The target was a DUF4326 domain-containing protein from Streptomyces.

Target sequence: MTVVCLKGRRDDPEIKDVVYVGRPMYQGGWHLAGHLLANPFKVGKHGTAEDVVAKYRVWLDQHRDLVARELPRLKGQRLGCWCPEGEPCHARVLAELADAAEVTP

Starting nanobody, numbered sequentially along the chain: QVQLQESGGGLVQAGGSLRLSCAASGNISDFNLMGWYRQAPGKERELVASIVRDGGTDYADSVKGRFTISRDNAKNTVYLQMNSLKPEDTAVYYCAASLSLIYRVGGPRERDFEYWGQGTQVTVSS

Modelled complex:
Amino acid sequence: MTVVCLKGRRDDPEIKDVVYVGRPMYQGGWHLAGHLLANPFKVGKHGTAEDVVAKYRVWLDQHRDLVARELPRLKGQRLGCWCPEGEPCHARVLAELADAAEVTP
Amino acid sequence: QVQLQESGGGLVQAGGSLRLSCAASGNISDFNLMGWYRQAPGKERELVASIVRDGGTDYADSVKGRFTISRDNAKNTVYLQMNSLKPEDTAVYYCAASLSLIYRVGGPRERDFEYWGQGTQVTVSS
């Protein structure tokens, strides 16, 4: 699965089908509804990027019913977020988990 | 399963108003994405308005300022208030909804809505 950084790409036609997985974003000309699995933790307020991702993994485990419903719909999708390439990011966690998930018929 | 049922369509003169309602049946607590589509004869179906549970709305440019989408979470119902109606608003209006929120950078896509109503006719006479 691919994680796409949206920063600076508002008018890029190549990302129009990317599934947004962040919090609501209505600034800078963006018009993006928040995802149900958006990371509720913020870098700085809740620690480093690594701390925030660790907290996010615990949060997902505490919300298993939501994850079970939403995660399969992310499989095979490109996921859009704001995190720089190579940095800890909730969208990479979602991509990892969605790739590991099986869809049972 | 979940069924969506539209109501409130009909015949109205230009400049008039209609309020469409869409109620969900079945054992479902809330949709995260709801919307209205319309299709005029010989034309492609188009998004009219959408609303997410957390309050974000989208409107087609042709209806901005005239139409208002809203939802009543207690009744599990979405509404479309249509004011200043024009003959070009004549179409079958479809309610659409999804339990999951797949919101793409370019906006909601028709293929991402899980549930659809049968449609209600709106006819605006000149």

None of these binders was made or assayed, so every structure and binding outcome here is a computed prediction.

## Variant 1: p.Arg104Leu/p.Arg109Pro

The p.Arg104Leu/p.Arg109Pro change in CDR3 was predicted to hurt binding badly, leaving the starting design as the incumbent, the best so far. Binder Arg104 had rested against target Asp17 and Val19 and hydrogen-bonded to Gln77 and the Asp17 backbone, while binder Arg109 formed a salt bridge with Asp17. Without these arginines, no reliable complex emerged. Losing positive charge beside an aspartate was a plausible cause, though the substitutions could not be judged separately.

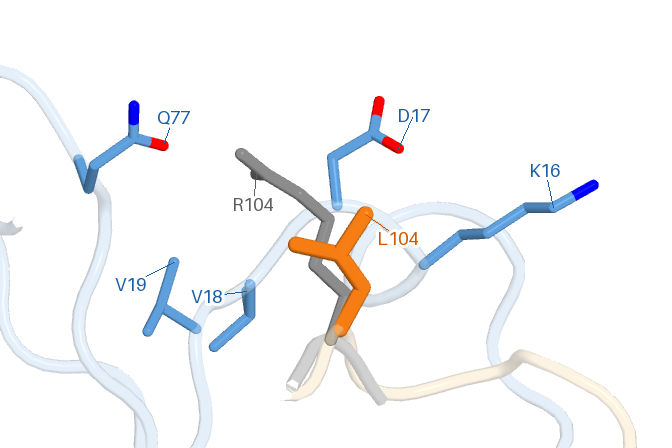
The p.Arg104Leu substitution, with the old side chain in gray, the new one in orange and target residues including Asp17, Val19 and Gln77 in blue. Each close-up shows one of several predicted models, with close polar atoms joined by dashes; the text goes by what most predictions agree on, which may be fewer bonds.

## Variant 2: p.Val52Ile/p.Tyr103Phe

With p.Val52Ile/p.Tyr103Phe in the binder, predicted binding went down. In CDR2, Val52 had sat against target Ala33, which isoleucine only grazed. In CDR3, Phe103 kept the backbone pairing with target Tyr20 and the Ala33 contact, but lost tyrosine's packing against Leu32 and, lacking a hydroxyl, its hydrogen bond to the His31 backbone. Either substitution could have been responsible.

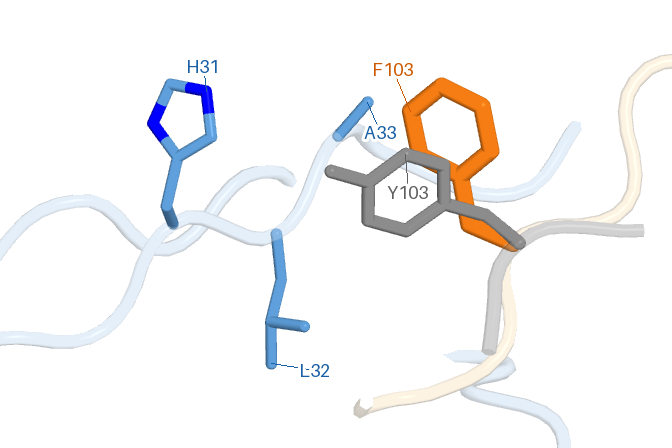
The p.Tyr103Phe substitution beside target His31, Leu32 and Ala33.

## Variant 3: p.Ser98Gly

The p.Ser98Gly variant was modelled as a weaker binder than the incumbent. This CDR3 serine had only brushed target Arg73, and glycine made no lasting contact. So small a loss explained little, although glycine may have loosened the loop.

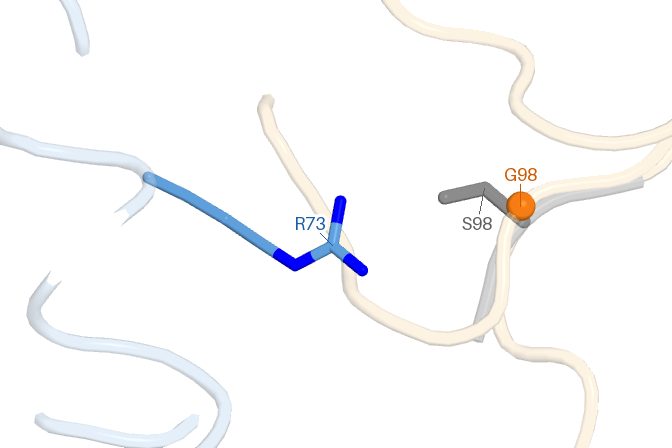
The p.Ser98Gly substitution near target Arg73.

## Variant 4: p.Asp112Asn

Introducing p.Asp112Asn left the nanobody a much weaker predicted binder. Asp112, in CDR3, had hardly touched target Arg73, yet the variant could not be placed on the target with confidence. Asparagine has nearly the same shape without the charge, so the carboxylate may have supported the loop or complemented Arg73 from a distance.

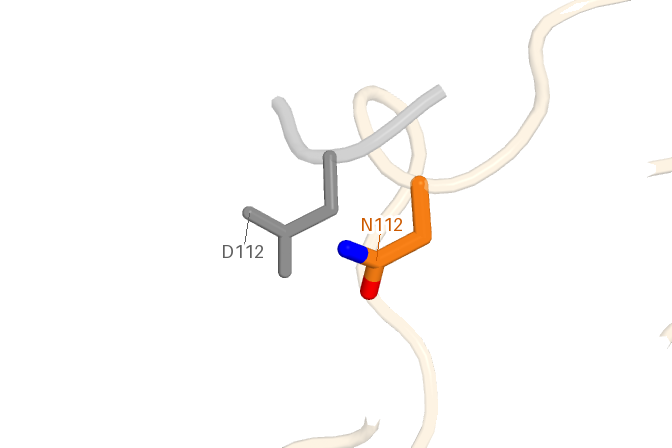
The p.Asp112Asn substitution, with no target residue close enough to draw.

## Variant 5: p.Asp112Phe

Swapped into the incumbent, p.Asp112Phe severely impaired computed binding. A marginal contact with target Arg73 again gave way to an uncertain complex. With a similar polar residue and a bulky aromatic both faring poorly, the lost negative charge was the likeliest common cause.

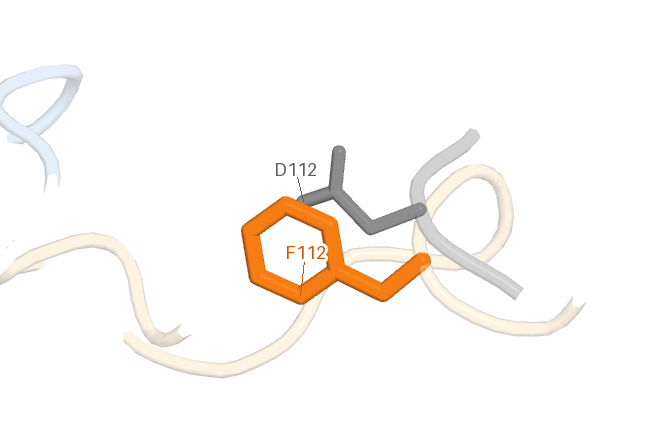
The p.Asp112Phe substitution, with no target residue in drawing range.

## Variant 6: p.Val105Arg

The p.Val105Arg change was predicted to do great harm to binding. Val105, in CDR3, had nestled among target Leu6, Ile15, Lys16 and Val18, pairing its backbone with that of Val18. Arginine yielded no dependable binding mode, probably because a long, charged side chain did not suit this largely hydrophobic pocket.

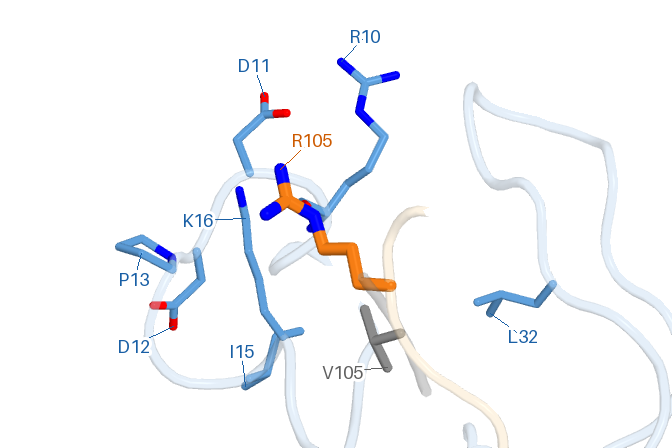
The p.Val105Arg variant laid onto the earlier design's pose, with target residues including Arg10, Ile15, Lys16 and Leu32.

## Variant 7: p.Thr57Asn

When p.Thr57Asn was made in CDR2, predicted binding stayed about where it was, and the incumbent kept its threonine. Both residues hydrogen-bonded to target His31 through their own backbone, which likely explained why the side chain mattered little.

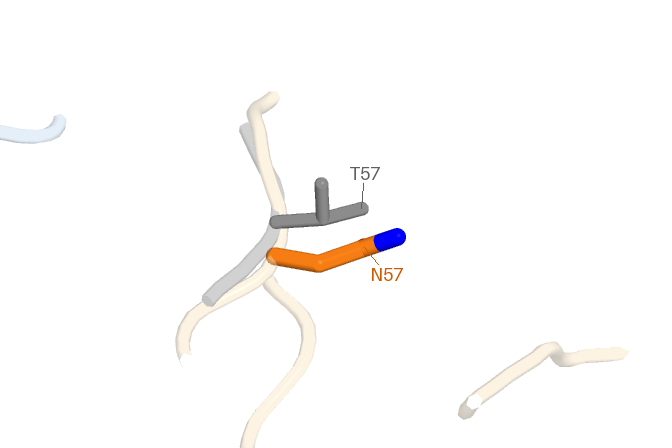
The p.Thr57Asn substitution, with no target residue near enough to show.

## Variant 8: p.Leu99Glu

The p.Leu99Glu variant was a stronger predicted binder than the incumbent and replaced it. Leucine and glutamate alike only skimmed target Glu70 from this CDR3 position. Elsewhere, binder Leu101 gained packing against target Leu36, and binder Tyr103 lost its hydrogen bond to the target His31 backbone, suggesting that bond was dispensable. The contacts gave no clear reason for the gain, though the new negative charge may have suited nearby target Arg69.

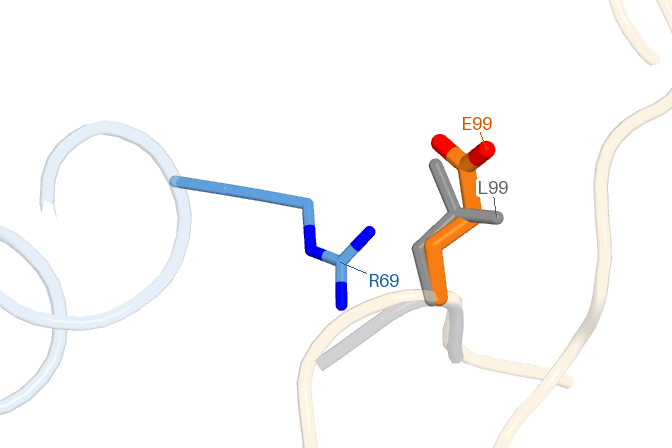
The p.Leu99Glu substitution near target Arg69.

## Variant 9: p.Asn32Gln/p.Arg109His

Together, p.Asn32Gln/p.Arg109His made the nanobody a stronger binder in the model, and both were carried forward. In CDR1, Gln32 lay against target Leu36, as the shorter asparagine had. In CDR3, His109 gave up the salt bridge to target Asp17, while binder Leu101 lost its packing against target Leu36 and a backbone hydrogen bond to Glu70. These losses did not explain the improvement, and neither substitution could take sole credit.

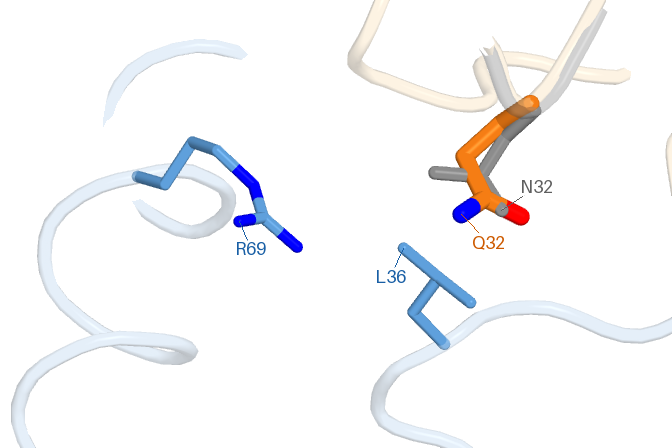
The p.Asn32Gln substitution with target Leu36 and Arg69.

## Variant 10: p.Tyr103Pro

Placed in the new incumbent, p.Tyr103Pro sharply impaired predicted binding. The tyrosine had covered target His31, Leu32 and Ala33. Proline retained the backbone pairing with target Tyr20 but packed against just Ala33 and His35, and binder Asp58 lost its hydrogen bond to target His31. The small ring apparently could not replace a broad aromatic surface.

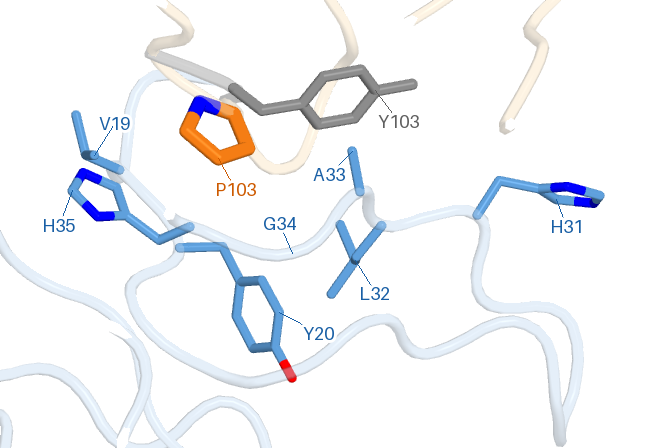
The p.Tyr103Pro substitution with target Val19, Tyr20 and the stretch from His31 to His35.

## Variant 11: p.Gly56Pro

The p.Gly56Pro change in CDR2 helped computed binding and joined the incumbent. Glycine had scarcely reached target Tyr26, whereas proline settled against Tyr26, His31 and Ala33. Binder Ser98 also gained a hydrogen bond to target Arg73, and the backbone of binder Leu101 regained its bond to target Glu70. Proline probably offered the aromatic residues a nonpolar surface while stiffening the loop.

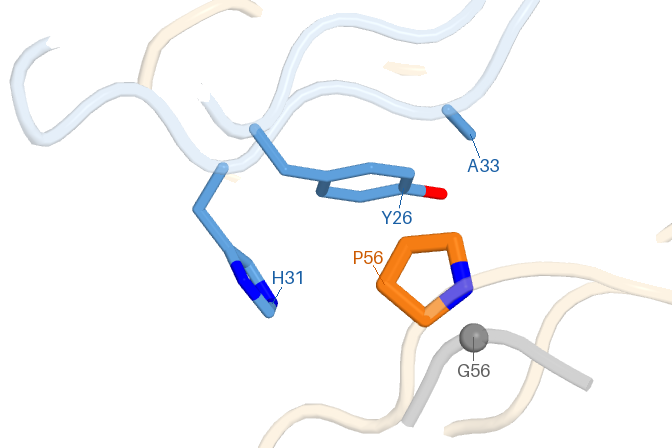
The p.Gly56Pro substitution with target Tyr26, His31 and Ala33.

## Variant 12: p.Phe113Tyr

With p.Phe113Tyr in CDR3, expected binding held roughly steady, and the substitution was not kept. Neither ring made sustained contact with the target, so the added hydroxyl had no evident partner there. Binder Tyr103 lost its packing against target His31 at no apparent cost.

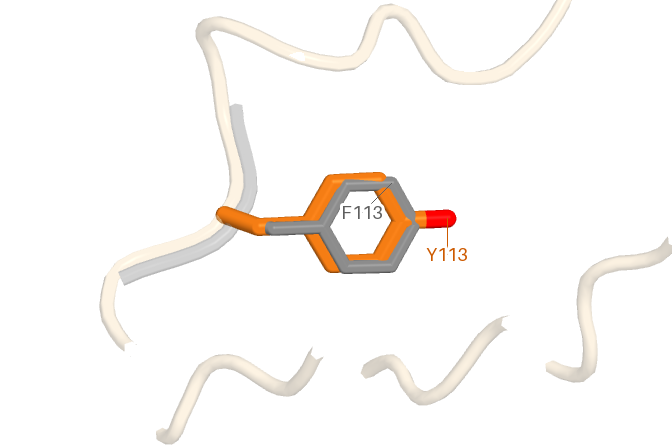
The p.Phe113Tyr substitution, with no target residue close enough to appear.

## Variant 13: p.Val105Phe

The p.Val105Phe variant was predicted to bind far more weakly than the incumbent. Valine had occupied the pocket of target Leu6, Ile15, Lys16 and Val18, by now pairing its backbone with Lys16 as well as Val18. Phenylalanine produced no trustworthy complex. Since it is also hydrophobic, bulk was the likely problem.

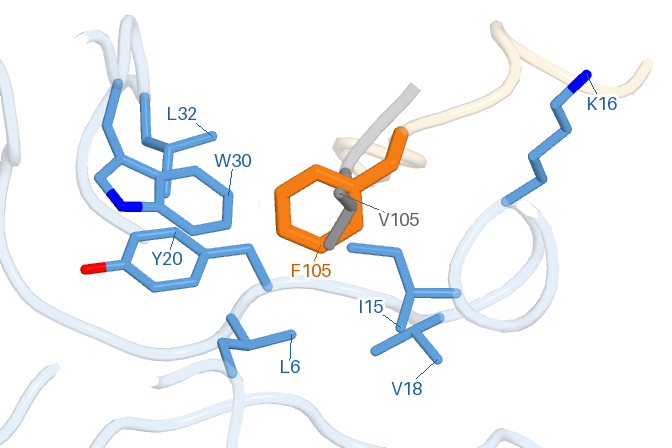
The p.Val105Phe substitution among target residues including Leu6, Ile15, Val18 and Trp30.

## Variant 14: p.Val105Ile

The p.Val105Ile substitution left the nanobody a weaker predicted binder. Isoleucine kept valine's packing partners and also reached target Tyr20 and Leu32, but lost the backbone bond to Lys16. Binder Tyr103, Arg104 and Glu114 lost packing against target His31, Val18 and Arg73, respectively. Even an extra methylene seemed enough to nudge the loop out of place.

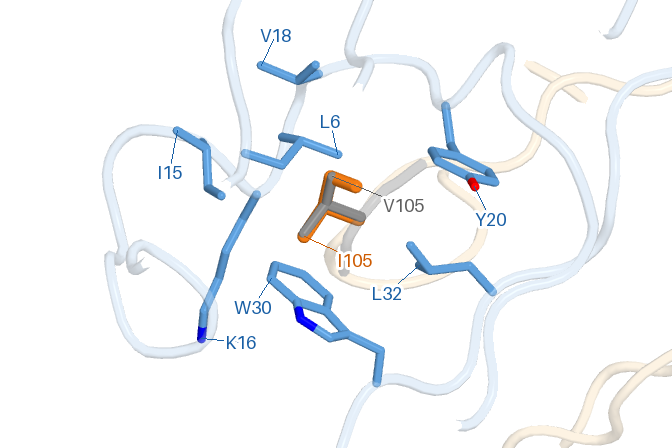
The p.Val105Ile substitution among target residues including Lys16, Val18, Tyr20 and Leu32.

## Variant 15: p.His109Arg/p.Phe113Tyr

Added to the incumbent, p.His109Arg/p.Phe113Tyr did not appreciably alter modelled binding, and neither substitution was retained. Binder Arg109 restored the salt bridge to target Asp17, which histidine had lacked. Binder Tyr113 again made no stable contact, and Tyr103 again lost its packing against target His31. Because p.Phe113Tyr alone had been neutral, this salt bridge appeared to add little. That pointed indirectly to p.Asn32Gln as the useful half of variant 9.

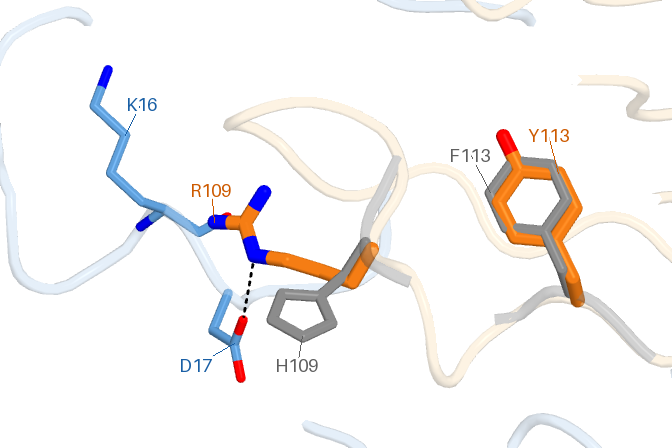
The p.His109Arg/p.Phe113Tyr substitutions with target Lys16 and Asp17.

## Variant 16: p.Val105Lys

The p.Val105Lys change greatly hurt predicted binding. Lysine kept the backbone bond to target Lys16 but abandoned valine's pocket packing, instead lying against Trp30 and hydrogen-bonding to the Arg10 backbone. Binder Ser100 and His109 gained hydrogen bonds to target Glu70 and Asp17, respectively, but binder Pro56 lost contact with target Tyr26 and His31, and binder Thr57 lost its bond to that histidine. Accommodating the long, charged chain seemed to have shifted the wider interface.

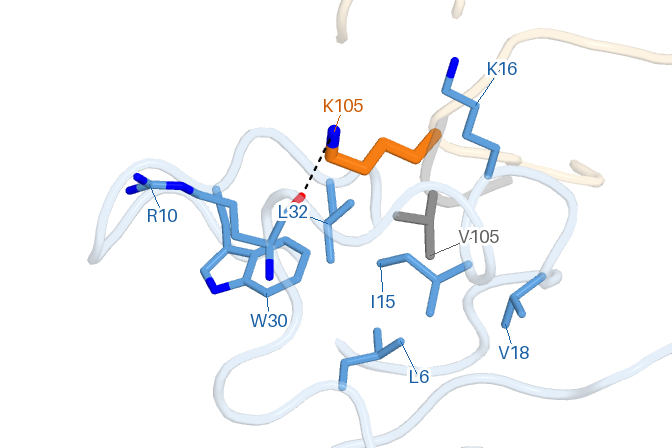
The p.Val105Lys substitution with target residues including Arg10, Lys16, Val18 and Trp30.

## Variant 17: p.Asp58Glu

When p.Asp58Glu was made in CDR2, computed binding fell. Aspartate had hydrogen-bonded to target His31, which glutamate merely grazed. Binder Tyr103 and Arg104 also lost packing against target His31 and Val18, respectively. With the charge unchanged, the extra length probably spoiled the geometry.

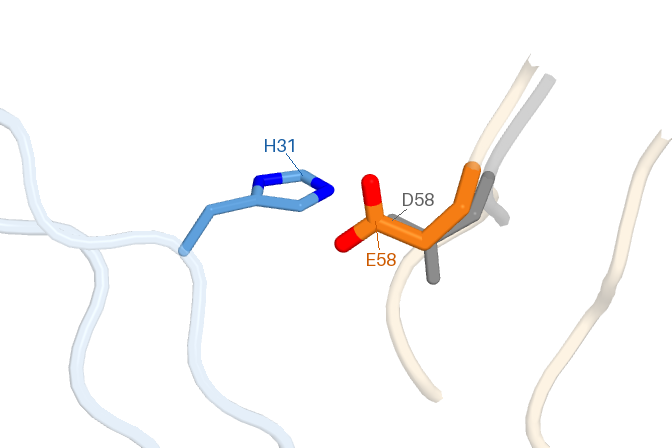
The p.Asp58Glu substitution beside target His31.

## Variant 18: p.Arg104Phe

The p.Arg104Phe variant was modelled as a far weaker binder than the incumbent. Arginine had stretched along target Asp17, Val18 and Val19, forming a salt bridge with Asp17 and hydrogen bonds to its backbone and to Gln77. Phenylalanine gave no well-defined complex, presumably because its ring offered neither charge nor hydrogen-bond donors.

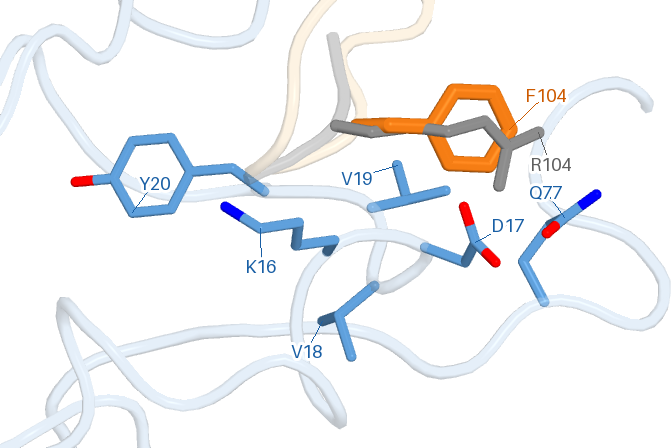
The p.Arg104Phe substitution with target Lys16 through Tyr20 and Gln77.

## Variant 19: p.Arg104Asn

Making p.Arg104Asn left the nanobody a much weaker predicted binder. Of arginine's network, only packing against target Asp17 survived. Binder Ser98 also lost its hydrogen bond to target Arg73, and binder Leu101 its backbone bonds to target His35 and Glu70. Polarity alone seemed insufficient without arginine's reach and charge.

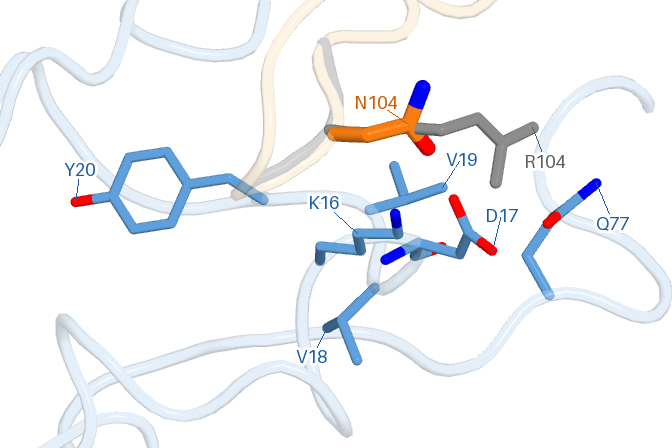
The p.Arg104Asn substitution with target residues including Asp17, Val18, Val19 and Gln77.

## The final design and what the target wants

The best design was variant 11, carrying p.Asn32Gln/p.Gly56Pro/p.Leu99Glu/p.Arg109His. It formed a confidently modelled interface and was predicted to bind far better than the starting nanobody.

Final sequence: QVQLQESGGGLVQAGGSLRLSCAASGNISDFQLMGWYRQAPGKERELVASIVRDGPTDYADSVKGRFTISRDNAKNTVYLQMNSLKPEDTAVYYCAASESLIYRVGGPHERDFEYWGQGTQVTVSS

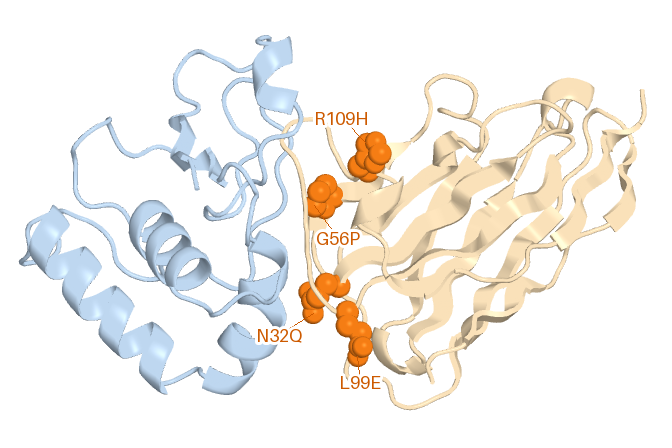
The whole final complex, with the target in pale blue, the binder in pale orange and side chains that differ from the start as orange spheres.

The predictions favored a CDR3 whose backbone, from Tyr103 to Gly106, paired with target Lys16, Val18 and Tyr20. Along that stretch, they preferred tyrosine at 103 to cover target His31, Leu32 and Ala33, arginine at 104 to engage target Asp17 and Gln77, and a compact valine at 105 for the hydrophobic pocket. On either side, binder Ile102 lay against target Val19 and Arg73, and binder Arg111 and Glu114 formed salt bridges with target Asp17 and Arg73, respectively, though these positions were never varied.

In CDR2, the models favored proline at 56 against target Tyr26, His31 and Ala33, and a short aspartate at 58 to bond with His31. They also preferred binder Ser98, Glu99, Asp112 and probably Gln32, for reasons the contacts did not settle. Binder positions 57, 109 and 113 appeared to tolerate conservative exchanges.

The substitutions to avoid, by these predictions, were those that enlarged or charged binder Val105, replaced Arg104, removed the aromatic ring at 103, lengthened Asp58 or took the negative charge from Asp112.